# A helical minibinder on the strands of a cupin domain

The target is a cupin type-2 domain-containing protein: MKTYMETSFGSLEPLLEHEGKLVAELATFHKEGRSHTHDDWEICYVIKGEGIIISGENKHGVKEGSVVLIPPKTGHWMIQSGDKELKILLVYSKNR

The starting minibinder has 82 residues: LKELIKLLAKMSPDEKKIVKAILKAYLQASPEERKELIEQMKEVFDSNPGMESFGEQMVEKAGEYSFEEFARLIEELLKALQ

Predicted structure:
């Protein structure tokens, strides 16, 4: 099982794994994250804070309660706004 | 509805957050995205014993209900999760 990890933008905390694959994790952003891609769909659910989620060419302004869907193999990253940390629940689903 | 709410009540706080995120994602999704979300919701729910029975019922209802009926069901479940 993956464990809590500090990152350049804040932290990642695994919440749920199935058969060695990460299903859900909690991401905390104190500053702008770096662009990533992956093969899974990602559901982003904003728990706390506000900011912007970039997905491909789309730019989503988000706040507590916002949901953004990120398709597989799509470059994405998050931008924290204001003084509060941006906390996002990430749920990963396979593309099948 | 009452059976689904009972299943939600048995879930852990983390499981409830995951379910809430998925249900909200479904309501916001385009028609194209919804078709893929149902398949992926099934995978997530089936992979977690605490959510398996809930997932089976949701897939069954998605096949029986019109979109408006299913969306209304989801809205009621989200109220229960608040």
């Amino acid at each position: 099982m993956k464990t809590y990890m500090e990152t350049s933008f804040g932290s990642l905390e695994p919440l749920l794994e199935h058969e060695g694959k990460l299903v859900a994790e909690l991401a905390t952003f104190h500053k702008e994250g770096r662009s990533h891609t992956h093969d899974d769909w990602e559901i982003c659910y904003v728990i706390k804070g506000e900011g912007i989620i970039i997905s491909g060419e789309n730019k989503h302004g988000v706040k507590e309660g916002s949901v953004v869907l990120i398709p597989p193999k799509t470059g994405h990253w998050m931008i924290q706004s204001g003084d509060k940390e941006l906390k996002i629940l990430l749920v990963y689903s396979k593309n099948r | 509805l009452k059976e689904l709410i009972k299943l939600l009540a048995k879930m852990s706080p983390d499981e409830k957050k995951i379910v809430k995120a998925i249900l909200k994602a479904y309501l916001q999704a385009s028609p194209e995205e919804r078709k893929e979300l149902i398949e992926q919701m099934k995978e997530v729910f089936d992979s977690n014993p605490g959510m398996e029975s809930f997932g089976e019922q949701m897939v069954e209802k998605a096949g029986e209900y019109s979109f408006e009926e299913f969306a209304r069901l989801i809205e009621e479940l989200l109220k229960a999760l608040q």

The site is a largely hydrophobic surface of target strands, including Leu16, Val23, Trp41, Ile43, Tyr45, Val67, Leu69 and Val91. His18, Ser93 and the loop residues Lys94 and Arg96 add polar groups. The binder lays its second and third helices across this surface.

Every structure and effect on binding here is computed, not measured. Each mutant is made from, and compared with, the best design so far, called the parent.

## The rim at target His18 and Lys94

Against the target, Ala29 to Asn with Ser47 to Gly makes for a worse predicted binder. Ser47, on helix 3, rests against target His18 and hydrogen bonds to it through its own backbone, whereas glycine hardly reaches it. Loop position 29 only grazes the target either way, and helix 2 loses some packing. Glycine may loosen the end of helix 3, though the two effects cannot be separated.

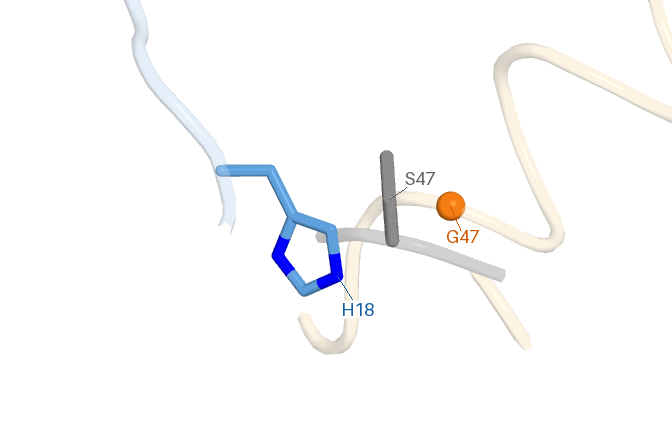
Ser47 to Gly beside target His18, with the old side chain in gray, the new in orange and target residues in blue. Throughout, dashed lines are the polar contacts of just the one model drawn; the text counts only contacts that most of the models share.

In terms of predicted binding, Glu33 to Asn with Glu43 to Pro is a step backward. Asn33 reaches target Trp41, and Pro43 touches target His18 as well as Lys94, but binder Leu37 and Val44 lose contacts. Proline lacks the amide hydrogen a helix needs, so it may distort helix 3.

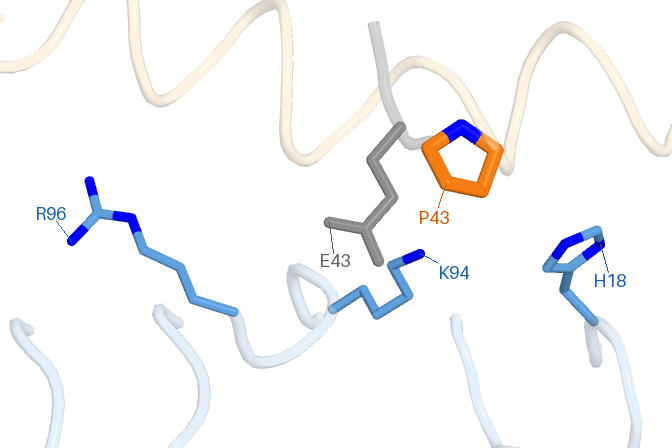
Glu43 to Pro, with target His18, Lys94 and Arg96.

Next come Glu43 to Asp and Asp46 to Gly, and modelled binding improves. Where glutamate simply leans on target Lys94, the shorter aspartate also hydrogen bonds to that residue's backbone and to target Ser93. Binder Glu39 now meets target Arg96, while Gly46 only brushes target His18. The new hydrogen bonds are a plausible cause, although neither replacement is tested alone. Both pass into the new parent.

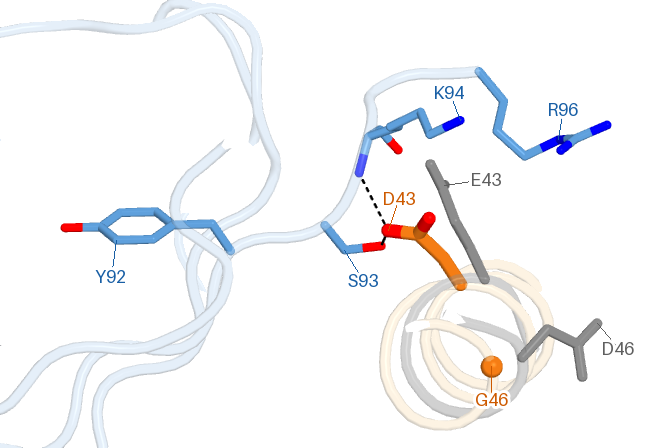
Glu43 to Asp and Asp46 to Gly, with target Tyr92, Ser93, Lys94 and Arg96.

## The middle of the sheet and its borders

The mutant with Ala21 to Val and Val44 to Trp is predicted to bind far worse. Ala21, on helix 2, touches target Tyr45, and valine adds Ile43, Leu89 and Val91. Yet Trp44 keeps only target Val23, giving up Val91 and Ser93, and binder Lys20, Ile22 and Lys24 all lose packing. The added bulk probably props the helices off the sheet.

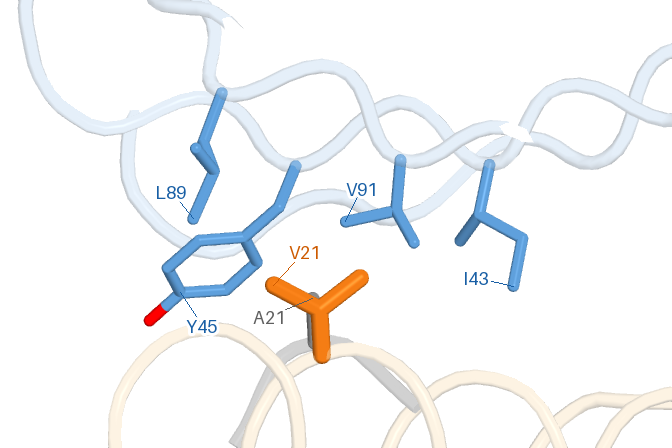
Ala21 to Val among target Ile43, Tyr45, Leu89 and Val91.

After Ala21 to Lys with Asp43 to Glu, computed binding is sharply reduced. The binder cannot be placed reliably, so there are no new contacts to read. A long, charged lysine would presumably fit poorly by target Tyr45, and the return to glutamate may forfeit the aspartate's hydrogen bonds.

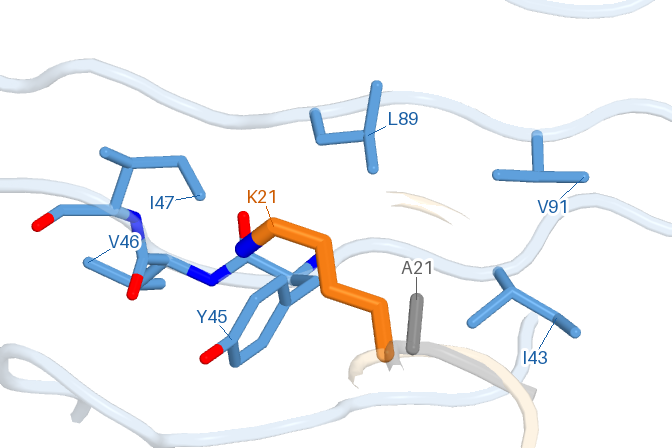
Ala21 to Lys, laid onto the parent's pose, with target Ile43, Tyr45, Val46, Ile47, Leu89 and Val91.

With Ser47 to Asn alone, the modelled association seems to deteriorate. Asparagine still touches and hydrogen bonds to target His18, but the bond from the binder's backbone is gone, as are those from Asp43 to target Ser93 and Lys94. A larger residue here may shift the neighbouring turn of helix.

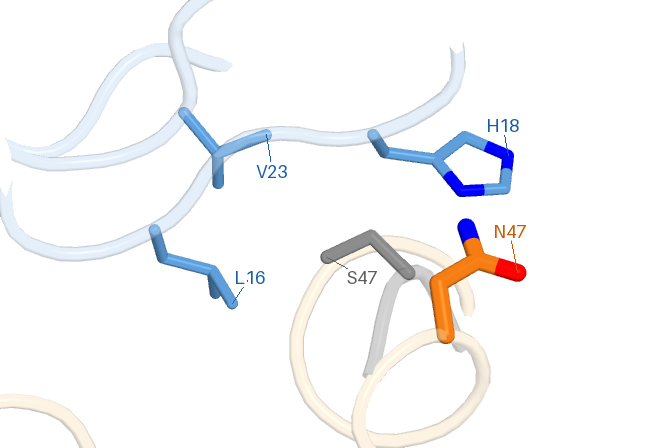
Ser47 to Asn, with target Leu16, His18 and Val23.

Ala21 to Met with Asp43 to Asn makes for a far worse predicted binder. Again, no trustworthy arrangement of the complex emerges. Asparagine removes the charge near target Lys94, and methionine needs much more room at target Tyr45. Valine, lysine and methionine together suggest a size limit at position 21, though each comes with a second replacement.

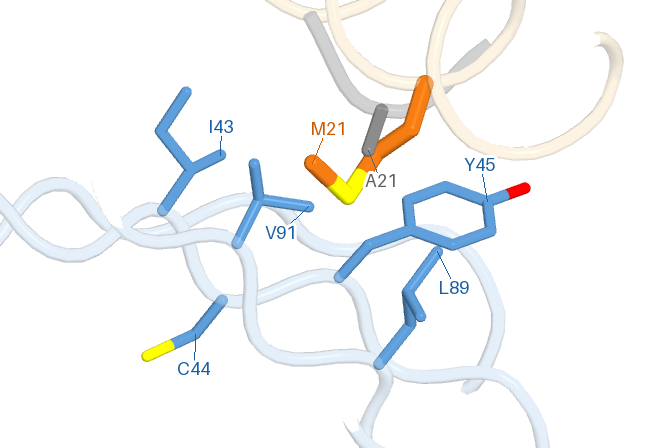
Ala21 to Met, with target Ile43, Cys44, Tyr45, Leu89 and Val91.

For predicted binding, Gln28 to Ala is a step down from the parent. Glutamine lies against target Val67 and hydrogen bonds to its backbone, while alanine makes no lasting contact. Binder Glu39 also loses its salt bridge to target Arg96. The long amide side chain likely pins helix 2 to the strand.

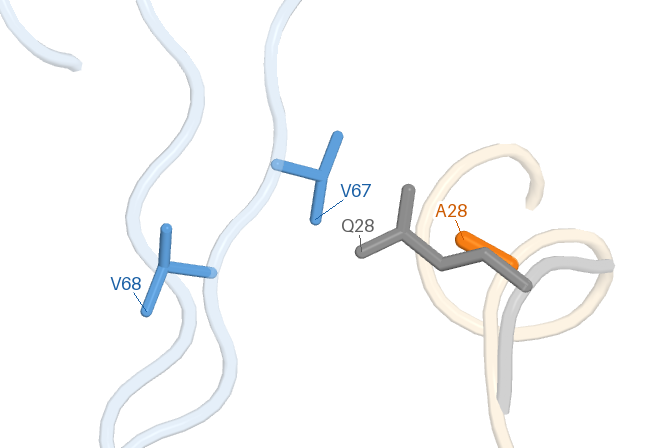
Gln28 to Ala beside target Val67 and Val68.

For Glu33 to Ala with Glu39 to Tyr, computed binding deteriorates. Position 33 nearly lets go of target Leu69, and tyrosine still lies against target Arg96 but cannot form the salt bridge. Binder Gln28 also releases target Val67, so the cost may come from losing these polar anchors.

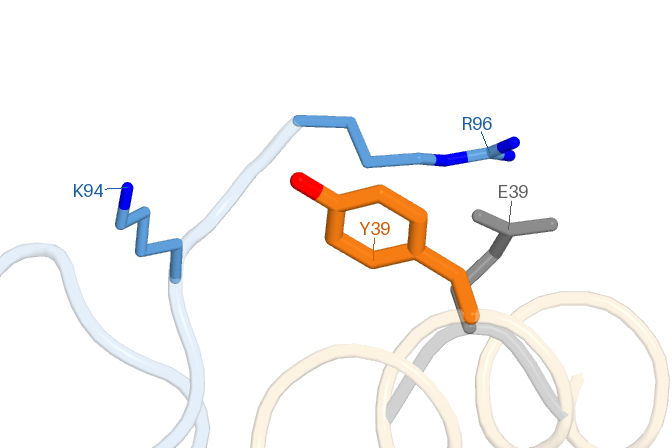
Glu39 to Tyr, with target Lys94 and Arg96.

## Helix 3 over target Val91 and Ser93

The Val44 to Leu mutant is expected to bind less well. Valine sits against target Val23, Val91 and Ser93, but leucine, like tryptophan, keeps only Val23. Binder Glu36 and Gln40 also lose interactions with target Trp41. This spot appears to need valine's compact shape as well as its hydrophobicity.

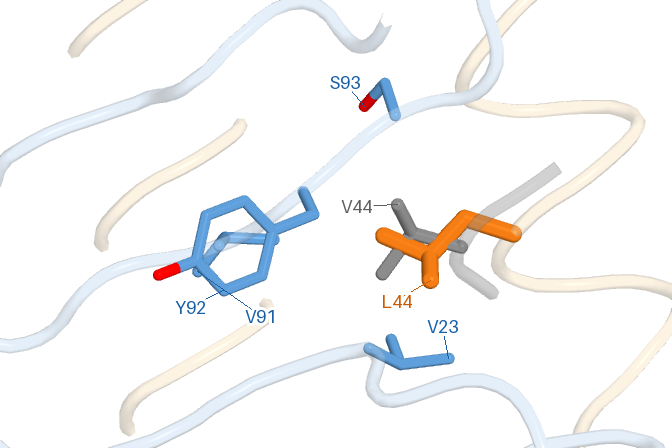
Val44 to Leu, with target Val23, Val91, Tyr92 and Ser93.

After Lys24 to Gln with Gln40 to Glu, predicted binding is greatly reduced. Lys24 lies along target Tyr45 and Val67, which glutamine only skims. Position 40 trades target Trp41 for Ile43 and hydrogen bonds to target Ser93, while binder Asp43 loses its hold on Ser93 and Lys94. The new carboxylate may compete with Asp43 and be costly to bury, but the lost lysine packing could matter too.

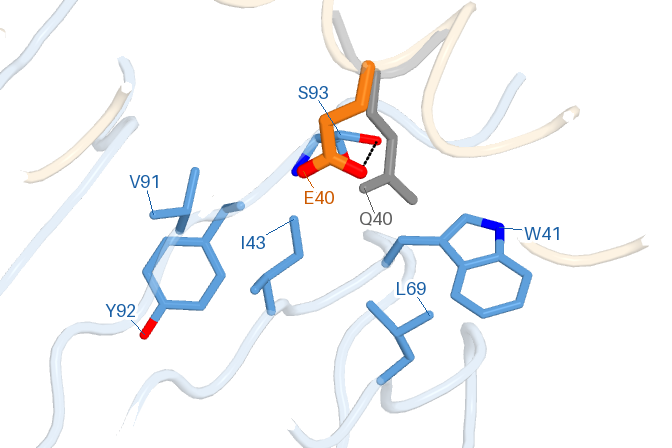
Gln40 to Glu, with target Trp41, Ile43, Leu69, Val91, Tyr92 and Ser93.

With Gln40 to Met, the modelled association improves. Glutamine touches target Trp41 and Ser93, whereas methionine lies on Ile43, Val91 and Ser93. Binder Glu33 and Leu37 gain packing too. A flexible, nonpolar chain apparently suits this hydrophobic patch well enough to outweigh the loss of Asp43's hydrogen bonds in this model. Met40 is carried forward.

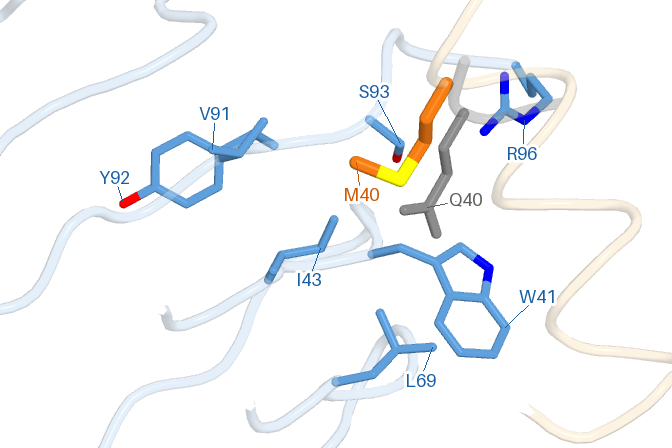
Gln40 to Met, with target Trp41, Ile43, Leu69, Val91, Tyr92, Ser93 and Arg96.

## Around target Leu16 and Ile43

Ile18 to Met with Glu36 to Asp makes for a weaker predicted binder. Position 18 still touches target Leu16 and Ala24, and position 36 still touches target Trp41, so the contacts do not explain the loss.

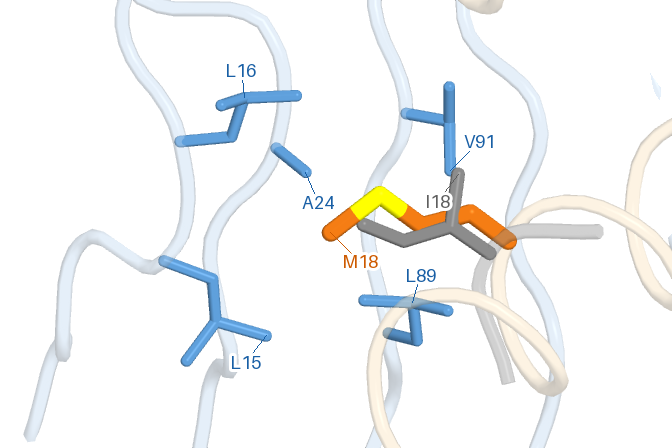
Ile18 to Met, with target Leu15, Leu16, Ala24, Leu89 and Val91.

In terms of computed binding, Ile22 to Val with Asn48 to Ser is an improvement. Valine keeps target Ile43 but gives up Val91, and serine stays on target Leu16. Binder Ser47 gains contact with target Val23. The smaller side chains may let the binder settle more comfortably, and both join the parent.

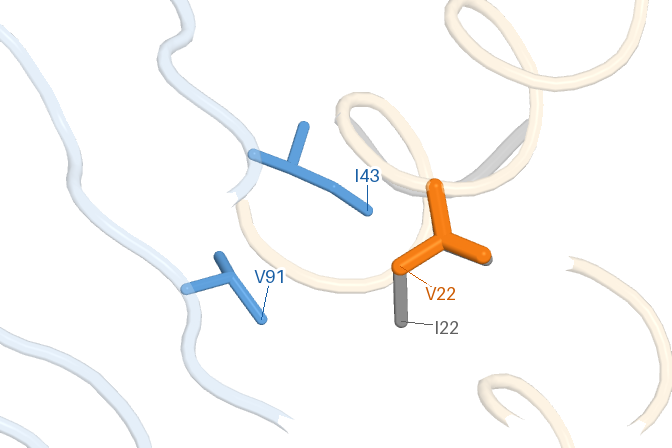
Ile22 to Val, with target Ile43 and Val91.

## The outer helices and target Leu69

For Glu64 to Lys, predicted binding stays about the same. This helix 4 position has no steady contact with the target before or after, which probably explains why reversing its charge matters little. The parent keeps Glu64.

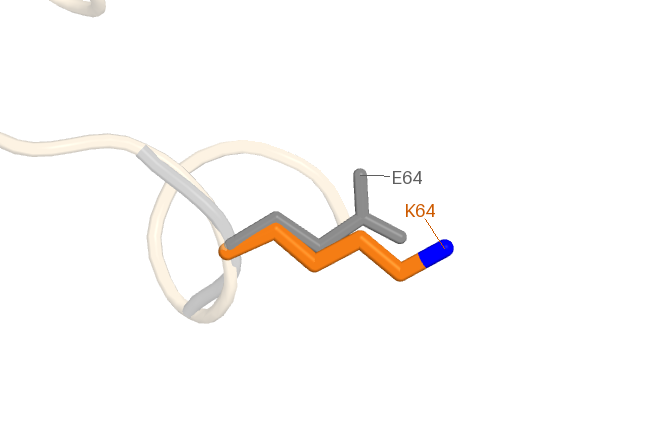
Glu64 to Lys, with no target residue near enough to draw.

The mutant with Leu4 to Glu and Glu33 to Gln is predicted to bind better. Position 4, on helix 1, makes no lasting target contact in either form, and Gln33 eases off target Leu69. Binder Glu36 gains a hydrogen bond to target Trp41, so the benefit may be indirect, as the replaced residues' own contacts do not account for it. Both replacements are kept.

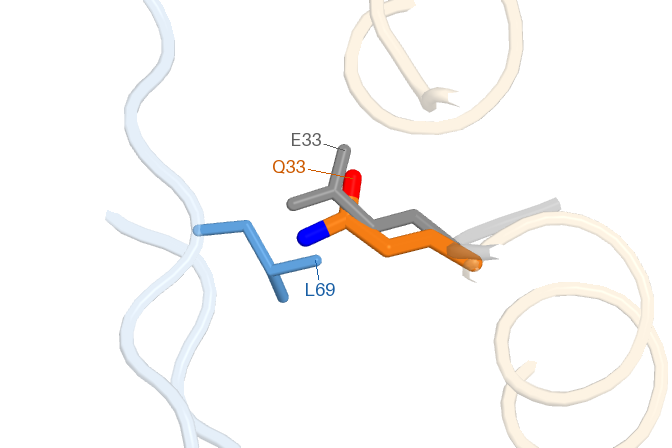
Glu33 to Gln beside target Leu69.

## The interface as a whole

That mutant is the best design overall, predicted to bind far better than the start, and its interface is modelled with confidence. It carries Leu4 to Glu, Ile22 to Val, Glu33 to Gln, Gln40 to Met, Glu43 to Asp, Asp46 to Gly and Asn48 to Ser.

Its sequence is: LKEEIKLLAKMSPDEKKIVKAVLKAYLQASPEQRKELIEMMKDVFGSSPGMESFGEQMVEKAGEYSFEEFARLIEELLKALQ

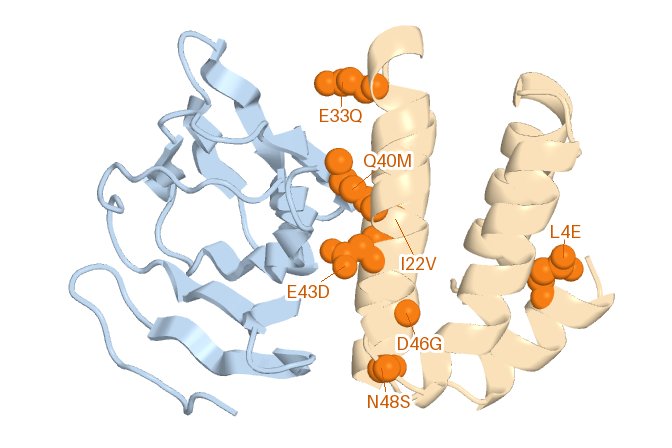
The final complex, with the target in pale blue, the binder in pale orange and side chains that differ from the start as orange spheres.

The predictions favor a closely fitted, nonpolar middle. Binder Met40, the one gain traced to a single replacement, ends up against target Trp41, Ile43, Leu69 and Ser93. Compact residues at binder Ala21, Val22, Ala25 and Val44 cover target Tyr45, Ile43 and Val91, while binder Ile18 rests on target Leu16 and the long chain of Lys24 on target Tyr45 and Val67.

Around that middle, they favor polar side chains of suitable reach: Gln28 for the backbone of target Val67, Glu36 for target Trp41, Glu39 for target Arg96, Asp43 for target Ser93, Lys94 and Arg96, and a small Ser47 beside target His18. They disfavor enlarging Val44 or Ser47 and trimming Gln28. On the less certain evidence of paired replacements, they also argue against anything larger than alanine at 21, a negative charge at 40, proline at 43 and glycine at 47.